User: The target is the bacterial Trk system potassium uptake protein TrkA: MKEKRIFAVIGLGKFGFHVAKTLAERGMEVIAIDKDEDRVKEVSEFVTQTYILDATDEKALRESGIKAVDVAVVSVGENLEANLMIVMLLNELGIKEIVAKAINPLHGKMLEKLNVSRVIYPEMETAIRVANSLIAKEIIEEIYLTENYSIFEIKVPQFMVGKTLAELDLRKKYDINVLGVKRENSVIINPAGEFMLQDGDILIVLGNINNVMDLL

The starting minibinder is: MPTPEQREEAREDLREGIRAAADDYSDEIPPLTPAAVDELVDRVERMTGAPLPPRNAREEFEAYVRAQ

A model of the two together, with the target as the first chain:
């Protein structure tokens, strides 16, 4: 079995705190870093290594032992310049996997050019999911892809009951791609056009958020 | 209960579906790396609440019922 991985979490606001705590609860070694002493103290009972430092200070960051980590999570969201500087320093230190929180799409594009492994938008992704579920009770689950596109798990609306996927032609008529259909405890992936929807079926679709909402 | 091979077959069907669907929106969804597709497959499988069954499992059940 592979050894447990070593993680750094830089920025211990609400998101970073919970990332660090969750990783530690799963048995991972975590180095938690923030310039705010109180934030570091809050996480210290869960993780084994903490540092109170400004991660834009290259010397301080080098002295934290961060070079040894397998993955760095950058969750400094309130200061775009600090966020970008930290990512740049982590790249210079040779950290191979960097996950960075973005404030907005332009910031996300900047992070992509710095070759981060993954850009995340935790507040926006959660807010979109919550808002959509408040509007449409048919939505069981939503996986955010982009500002305008998601994968949805939705209860089949009444107008679709008794029709085949071919008759509905959801892709052409509504710009929605069916990935699967869930019926009772079974799932049919990539169903044929002859598949007839029944009351109680659950559609798994990829599509434009507004188009899916308009069906519901 | 699906075998590991049957589950992986269903996951491959899902990969193809996700890639094809994302390609339809290529102006708005950037091309998905293989790693991103695998992550989406994992998330969709978790969303359904069980390991994905073989593609033809429902068809086999329906055929059995019709034969009765």
């Amino acid at each position: 079995m592979k050894e447990k991985r070593i993680f750094a979490v830089i920025g211990l606001g609400k998101f970073g705190f919970h990332v660090a705590k969750t990783l530690a609860e799963r048995g991972m070694e975590v180095i938690a870093i923030d310039k705010d002493e109180d934030r570091v103290k809050e996480v210290s009972e869960f993780v084994t290594q903490t540092y109170i430092l400004d991660a834009t200070d290259e010397k301080a960051l080098r002295e934290s032992g961060i070079k040894a980590v397998d993955v760095a999570v950058v969750s400094v969201g309130e200061n775009l310049e600090a966020n970008l500087m930290i990512v740049m320093l982590l790249n210079e230190l040779g950290i191979k996997e960097i996950v960075a929180k973005a404030i907005n799409p332009l910031h996300g594009k900047m992070l992509e050019k710095l070759n981060v492994s993954r850009v995340i938008y935790p507040e926006m992704e959660t807010a979109i999911r919550v808002a959509n579920s408040l509007i449409a009770k048919e939505i069981i689950e939503e996986i955010y892809l982009t500002e305008n596109y998601s994968i949805f798990e939705i209860k089949v609306p009444q107008f679709m009951v008794g029709k085949t996927l071919a008759e509905l032609d959801l892709r052409k008529k509504y710009d929605i791609n069916v990935l699967g259909v869930k019926r009772e405890n079974s799932v049919i992936i990539n169903p044929a056009g002859e598949f007839m929807l029944q009351d109680g079926d659950i559609l798994i679709v990829l599509g434009n958020i507004n188009n899916v909402m308009d069906l519901l | 209960m699906p075998t590991p091979e049957q589950r992986e077959e269903a996951r491959e069907d899902l990969r193809e579906g996700i890639r094809a669907a994302a390609d339809d929106y290529s102006d708005e969804i950037p091309p998905l790396t293989p790693a991103a597709v695998d992550e989406l497959v994992d998330r969709v499988e978790r969303m359904t609440g069980a390991p994905l069954p073989p593609r033809n499992a429902r068809e086999e059940f329906e055929a059995y019922v019709r034969a009765q």

Reply: However plausible, the structures and binding effects discussed here are all computed, not measured.

User: The first trial changes the binder's methionine 47 to valine and arginine 58 to lysine. What happens?

Reply: Predicted binding is reduced, so the starting design remains the reference. Met47, in helix 2, lies across the target's Glu141, Ile143 and Glu153, and Arg58, in helix 3, touches its Ile188. Valine may be too short to span that surface, but the variant has no reliable pose to show it.

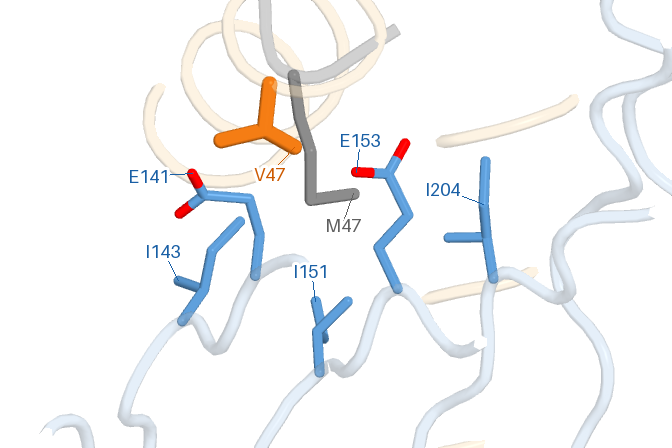
Methionine 47 to valine near the target's Glu141, Ile143 and Glu153, with the old side chain gray, the new orange and target residues blue. Only one of the repeated predictions is pictured each time, with dashes for its possible hydrogen bonds; the description keeps to bonds found in a majority of the models.

User: What about isoleucine 18 to serine, arginine 58 to serine and glutamate 62 to arginine?

Reply: Predicted binding is much weaker, and the placement is again uncertain. In the reference, Ile18 of helix 1 meets the target's Leu179, while Glu62 has no steady partner. Small, polar serines plausibly give up hydrophobic contact with Leu179 and Ile188.

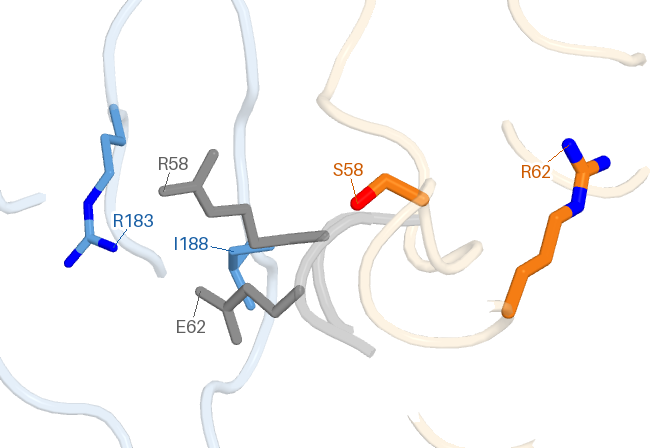
Arginine 58 to serine and glutamate 62 to arginine, overlaid on the reference pose near the target's Arg183 and Ile188.

User: And leucine 40 to methionine, arginine 43 to tryptophan and arginine 58 to valine?

Reply: Predicted binding is essentially unchanged, so the reference stays. In helix 2, Met40 keeps the target's Leu145 and adds Ile151, while Trp43 spreads from Ile143 onto Glu141, Glu142 and Ile151. Val58 trades Ile188 for Glu194 and Phe195. Losses elsewhere, including the binder's Met47 leaving Ile143, may offset the wider coverage.

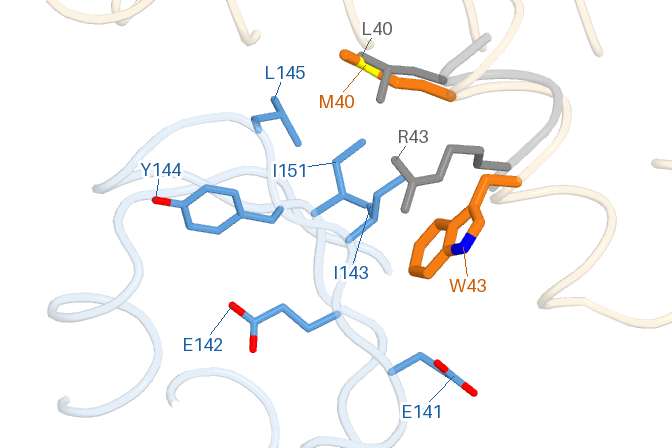
Arginine 43 to tryptophan and leucine 40 to methionine beside the target's Ile143, Leu145 and Ile151.

User: How do alanine 21 to valine, leucine 40 to phenylalanine and arginine 43 to methionine fare?

Reply: They come out far behind in the prediction, with no dependable pose. The reference nestles Ala21 of helix 1 against the target's Asn177 and Leu206, Leu40 against Leu145, and Arg43 against Ile143. Branched valine or rigid phenylalanine could crowd these sites, though no edit is isolated.

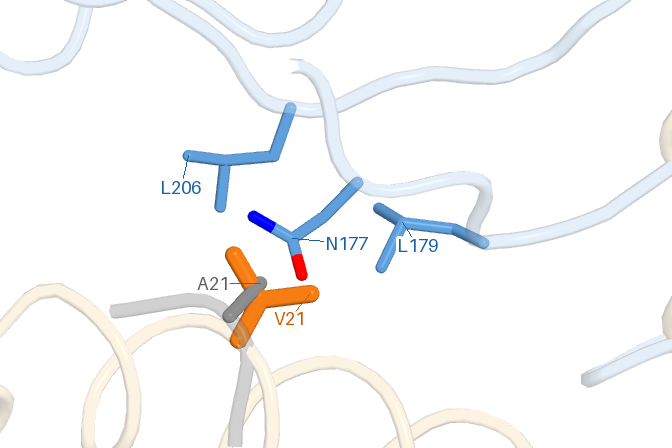
Alanine 21 to valine, overlaid on the reference pose near the target's Asn177, Leu179 and Leu206.

User: What comes of arginine 58 to glutamine and valine 65 to alanine?

Reply: This variant is predicted to bind far better and becomes the reference. Where Arg58 touched only the target's Ile188, Gln58 lies along Val187, Ile188 and Ile189, hydrogen bonding to the last one's backbone. Ala65 reaches Phe195, whereas valine had no steady contact. Smaller side chains may let helix 3 settle closer, but the credit belongs to the pair.

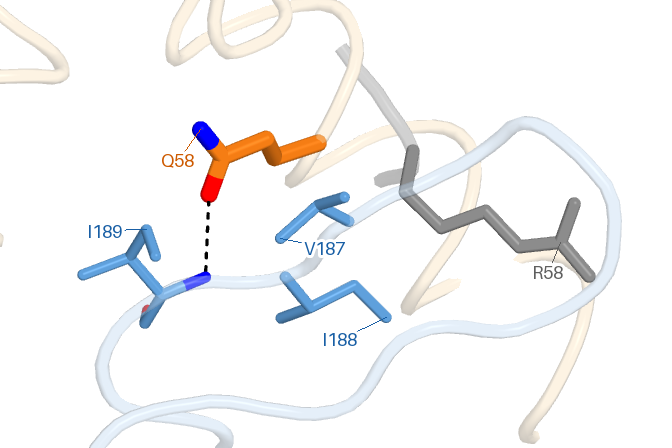
Arginine 58 to glutamine beside the target's Val187, Ile188 and Ile189, with the old binder overlaid on the new pose.

User: And alanine 67 to arginine?

Reply: Predicted binding is about the same, and the edit is not kept. Neither residue, near the end of helix 3, steadily touches the target. A distant hydrogen bond appears between the binder's Glu28 and the target's Tyr149, without evident benefit.

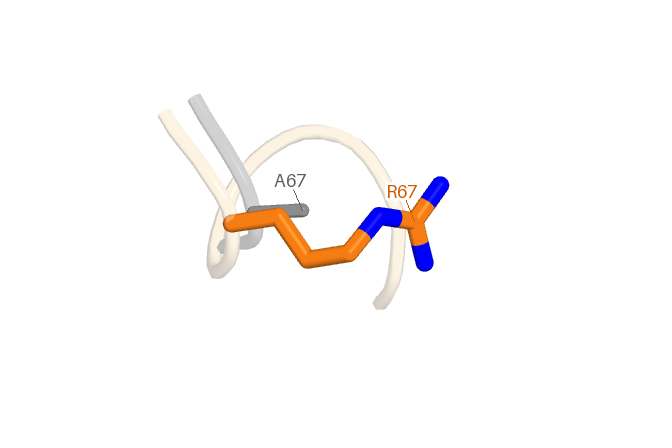
Alanine 67 to arginine, with no target residue close enough to draw.

User: What about alanine 21 to glycine, glutamine 58 to glutamate and phenylalanine 61 to tyrosine?

Reply: The prediction puts them behind the reference. Gly21 only grazes the target's Asn177 and Leu206. Glu58 keeps Ile188 but loses Val187 and Ile189, bonding to the Ala192 backbone instead. In helix 3, Tyr61 retains phenylalanine's partners, Arg183, Ser186 and Ile188. The first two edits look likelier culprits: glycine removes a packing methyl, and glutamate lacks glutamine's hydrogen bond donor.

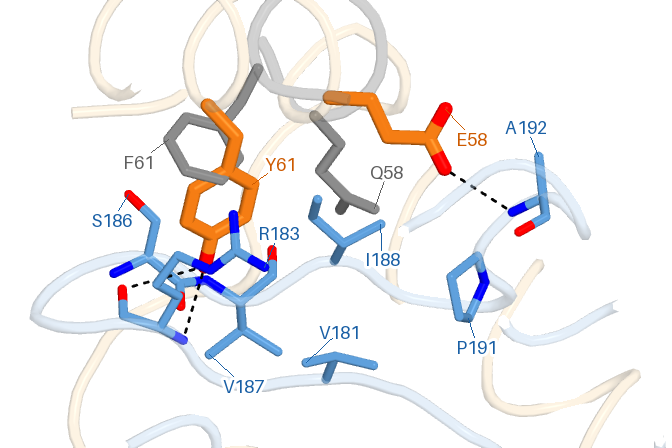
Phenylalanine 61 to tyrosine and glutamine 58 to glutamate near the target's Arg183, Ser186, Ile188 and Ala192.

User: And alanine 21 to arginine with methionine 47 to leucine?

Reply: The pair is predicted to bind worse. Arg21 leaves the target's Leu206 for Val178 and Leu179, hydrogen bonding to the Val178 backbone and Asn190. Leu47 keeps methionine's partners except Ile204. The new polar bonds may not repay the lost hydrophobic contacts.

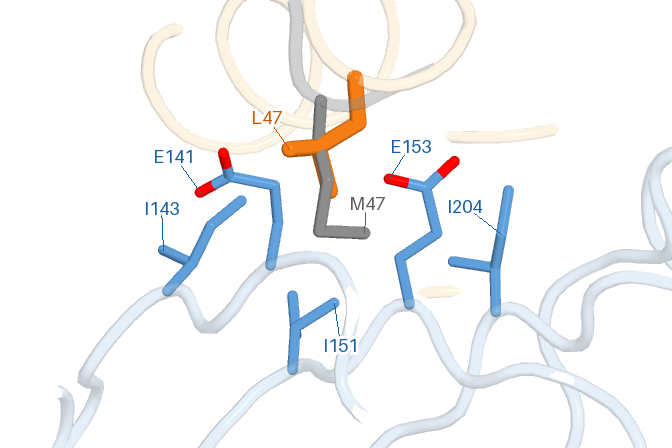
Methionine 47 to leucine among the target's Glu141, Ile143, Glu153 and Ile204.

User: What does proline 53 to lysine do?

Reply: Predicted binding is improved, making this the reference. Pro53, in the loop before helix 3, rested against the target's Val187. Lys53 touches Ser186 and Ile188, and its backbone hydrogen bonds with those of Val187 and Ile189. Proline has no backbone NH, so replacing it probably lets the loop pair with this target strand, and the charge may matter little.

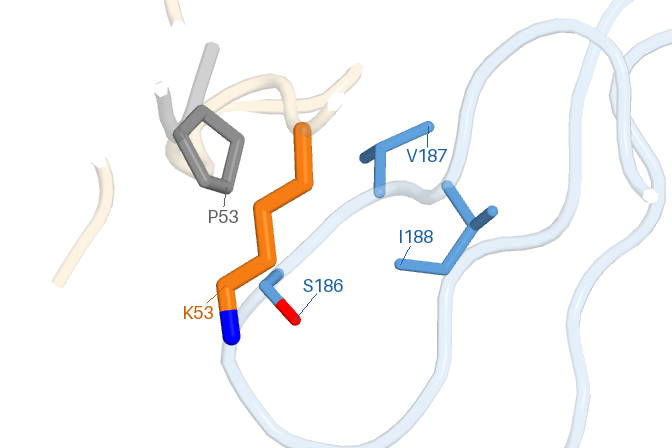
Proline 53 to lysine alongside the target's Ser186, Val187 and Ile188.

User: How about tyrosine 25 to histidine, valine 44 to isoleucine and lysine 53 to tryptophan?

Reply: Predicted binding is stronger, and all three enter the reference. His25, in helix 1, gives up the target's Leu206 and a bond to the Asp175 backbone, but keeps its hydrogen bond to Asn177 and adds one to Tyr149. Ile44, in helix 2, touches Ile151 as valine did. Trp53 preserves the backbone pairing, covers Val187 and Ile188, and hydrogen bonds to Ser186. Both rings seem suited to sites mixing polar and nonpolar groups, though their contributions cannot be separated.

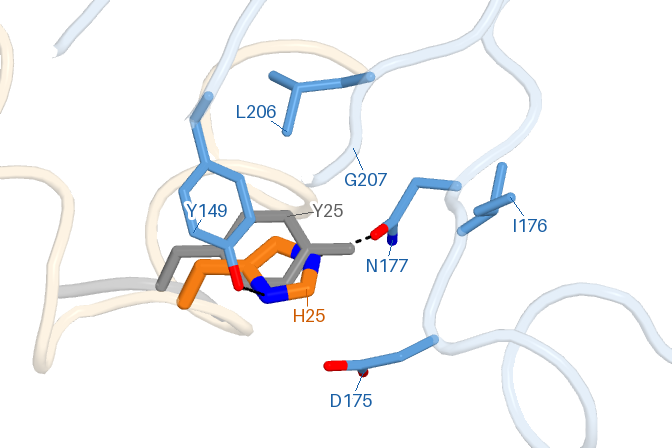
Tyrosine 25 to histidine near the target's Tyr149, Asp175, Asn177 and Leu206.

User: And alanine 10 to lysine with alanine 50 to glutamine?

Reply: Predicted binding is sharply reduced. Lys10, in helix 1, only skims the target, much as alanine did. Ala50 sat against the target's Asn185 and Ser186, whereas Gln50 has no steady partner. The pose shifts, and the binder's Pro51 loses its backbone bond to Val187, suggesting that a longer residue may unseat this loop.

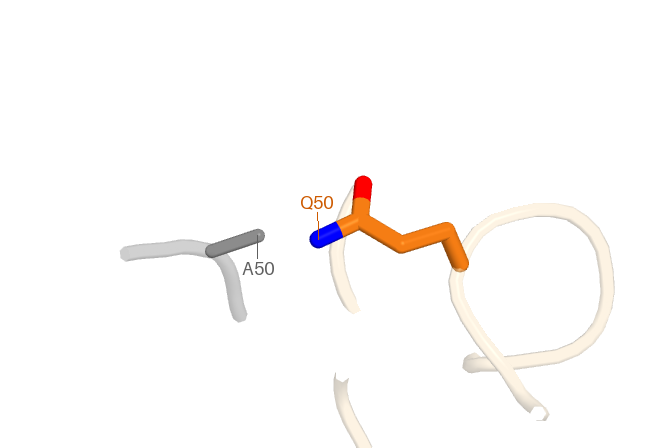
Alanine 50 to glutamine, with the old binder overlaid on the new pose and no target residue near enough to draw.

User: What about leucine 14 to arginine, isoleucine 44 to valine and glutamate 62 to aspartate?

Reply: The variant falls far behind in the prediction. Arg14, in helix 1, still touches the target's Ile189, Val44 keeps Ile151 and adds Ile143, and Asp62 forms a salt bridge with Arg183, which glutamate only brushed. These contacts do not explain the drop, though placing a charge against hydrophobic Ile189 could be costly.

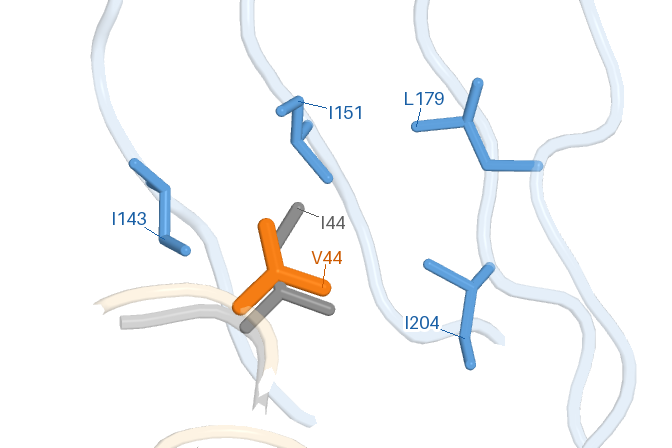
Isoleucine 44 to valine near the target's Ile143, Ile151, Leu179 and Ile204.

User: And aspartate 13 to glutamate with isoleucine 44 to valine?

Reply: Predicted binding holds level, so the reference stays. Glu13, in helix 1, moves from the target's Ile189 to Asn190, and Val44 keeps Ile151. Valine thus seems tolerated, pointing to Arg14 or Asp62 as the previous trial's problem.

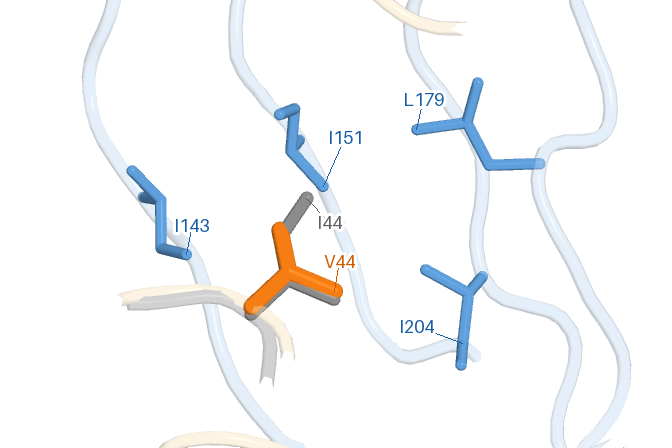
Isoleucine 44 to valine beside the target's Ile143 and Ile151.

User: What about proline 30 to methionine and glutamate 62 to isoleucine?

Reply: Predicted binding is about the same, and neither is kept. Met30, in the loop after helix 1, reaches the target's Lys109 and Glu112, where proline hardly made contact. Ile62 rests against Phe195, which glutamate only brushed. These contacts may be too exposed to add much.

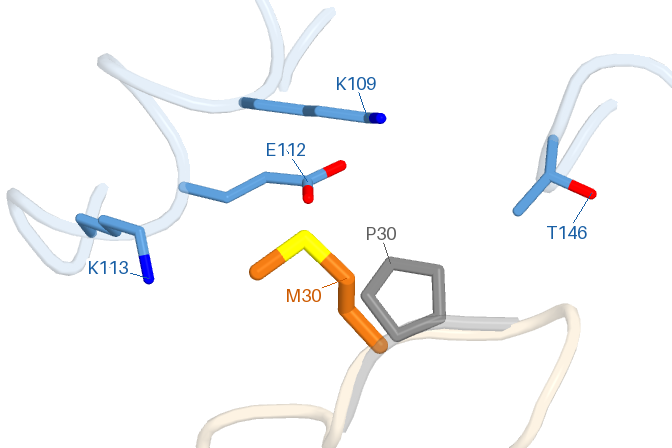
Proline 30 to methionine near the target's Lys109, Glu112 and Thr146.

User: And aspartate 24 to glutamate?

Reply: Predicted binding is effectively unchanged, leaving the reference in place. Either acid, from helix 1, forms a salt bridge with the target's Arg171 and a hydrogen bond to Asn177, so the site appears to accept both lengths.

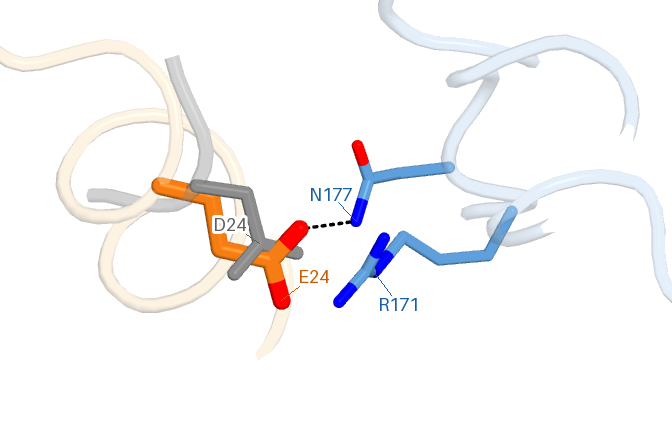
Aspartate 24 to glutamate beside the target's Arg171 and Asn177.

User: Which design is best overall, and what does this target want?

Reply: The tenth trial's design, predicted to bind far better than the start, carries His25, Ile44, Trp53, Gln58 and Ala65: MPTPEQREEAREDLREGIRAAADDHSDEIPPLTPAAVDELVDRIERMTGAPLWPRNAQEEFEAYARAQ

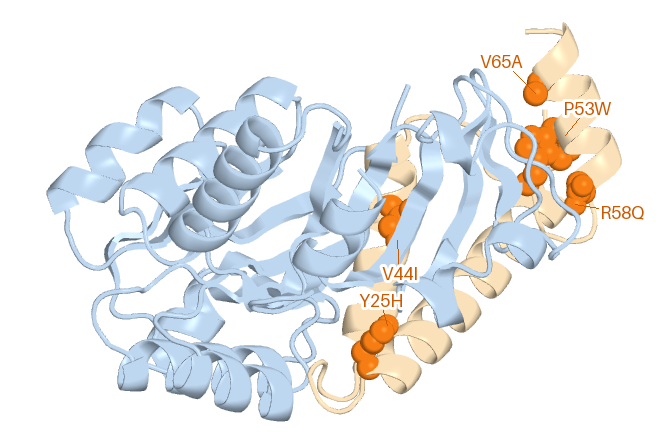
The final complex, with the target pale blue, the binder pale orange and side chains differing from the start as orange spheres.

The predictions favor a binder loop that pairs its backbone with the target's Val187 and Ile189. The clearest single lesson is to replace proline at binder position 53 with a residue offering a backbone NH, such as lysine or tryptophan. In helix 3, they favor Gln58 together with small Ala65, although these finally rest against the target's Phe195 and its Arg183 and Glu184, respectively. Aromatic Phe61 covers the neighboring strand.

Elsewhere, the favored designs keep hydrophobic binder residues against hydrophobic target ones: Leu14 on Ile189, Leu40 on Leu145, isoleucine or valine at 44 on Ile151, and Met47 on Ile143. An acid at binder position 24 meets the target's Arg171, and His25 hydrogen bonds to its Tyr149 and Asn177.

The predictions argue against replacing the binder's small Ala21 or Ala50, shortening Met47, or putting a charge at 14, though each warning comes from combined edits. Extra contacts or a new salt bridge do not by themselves ensure stronger predicted binding.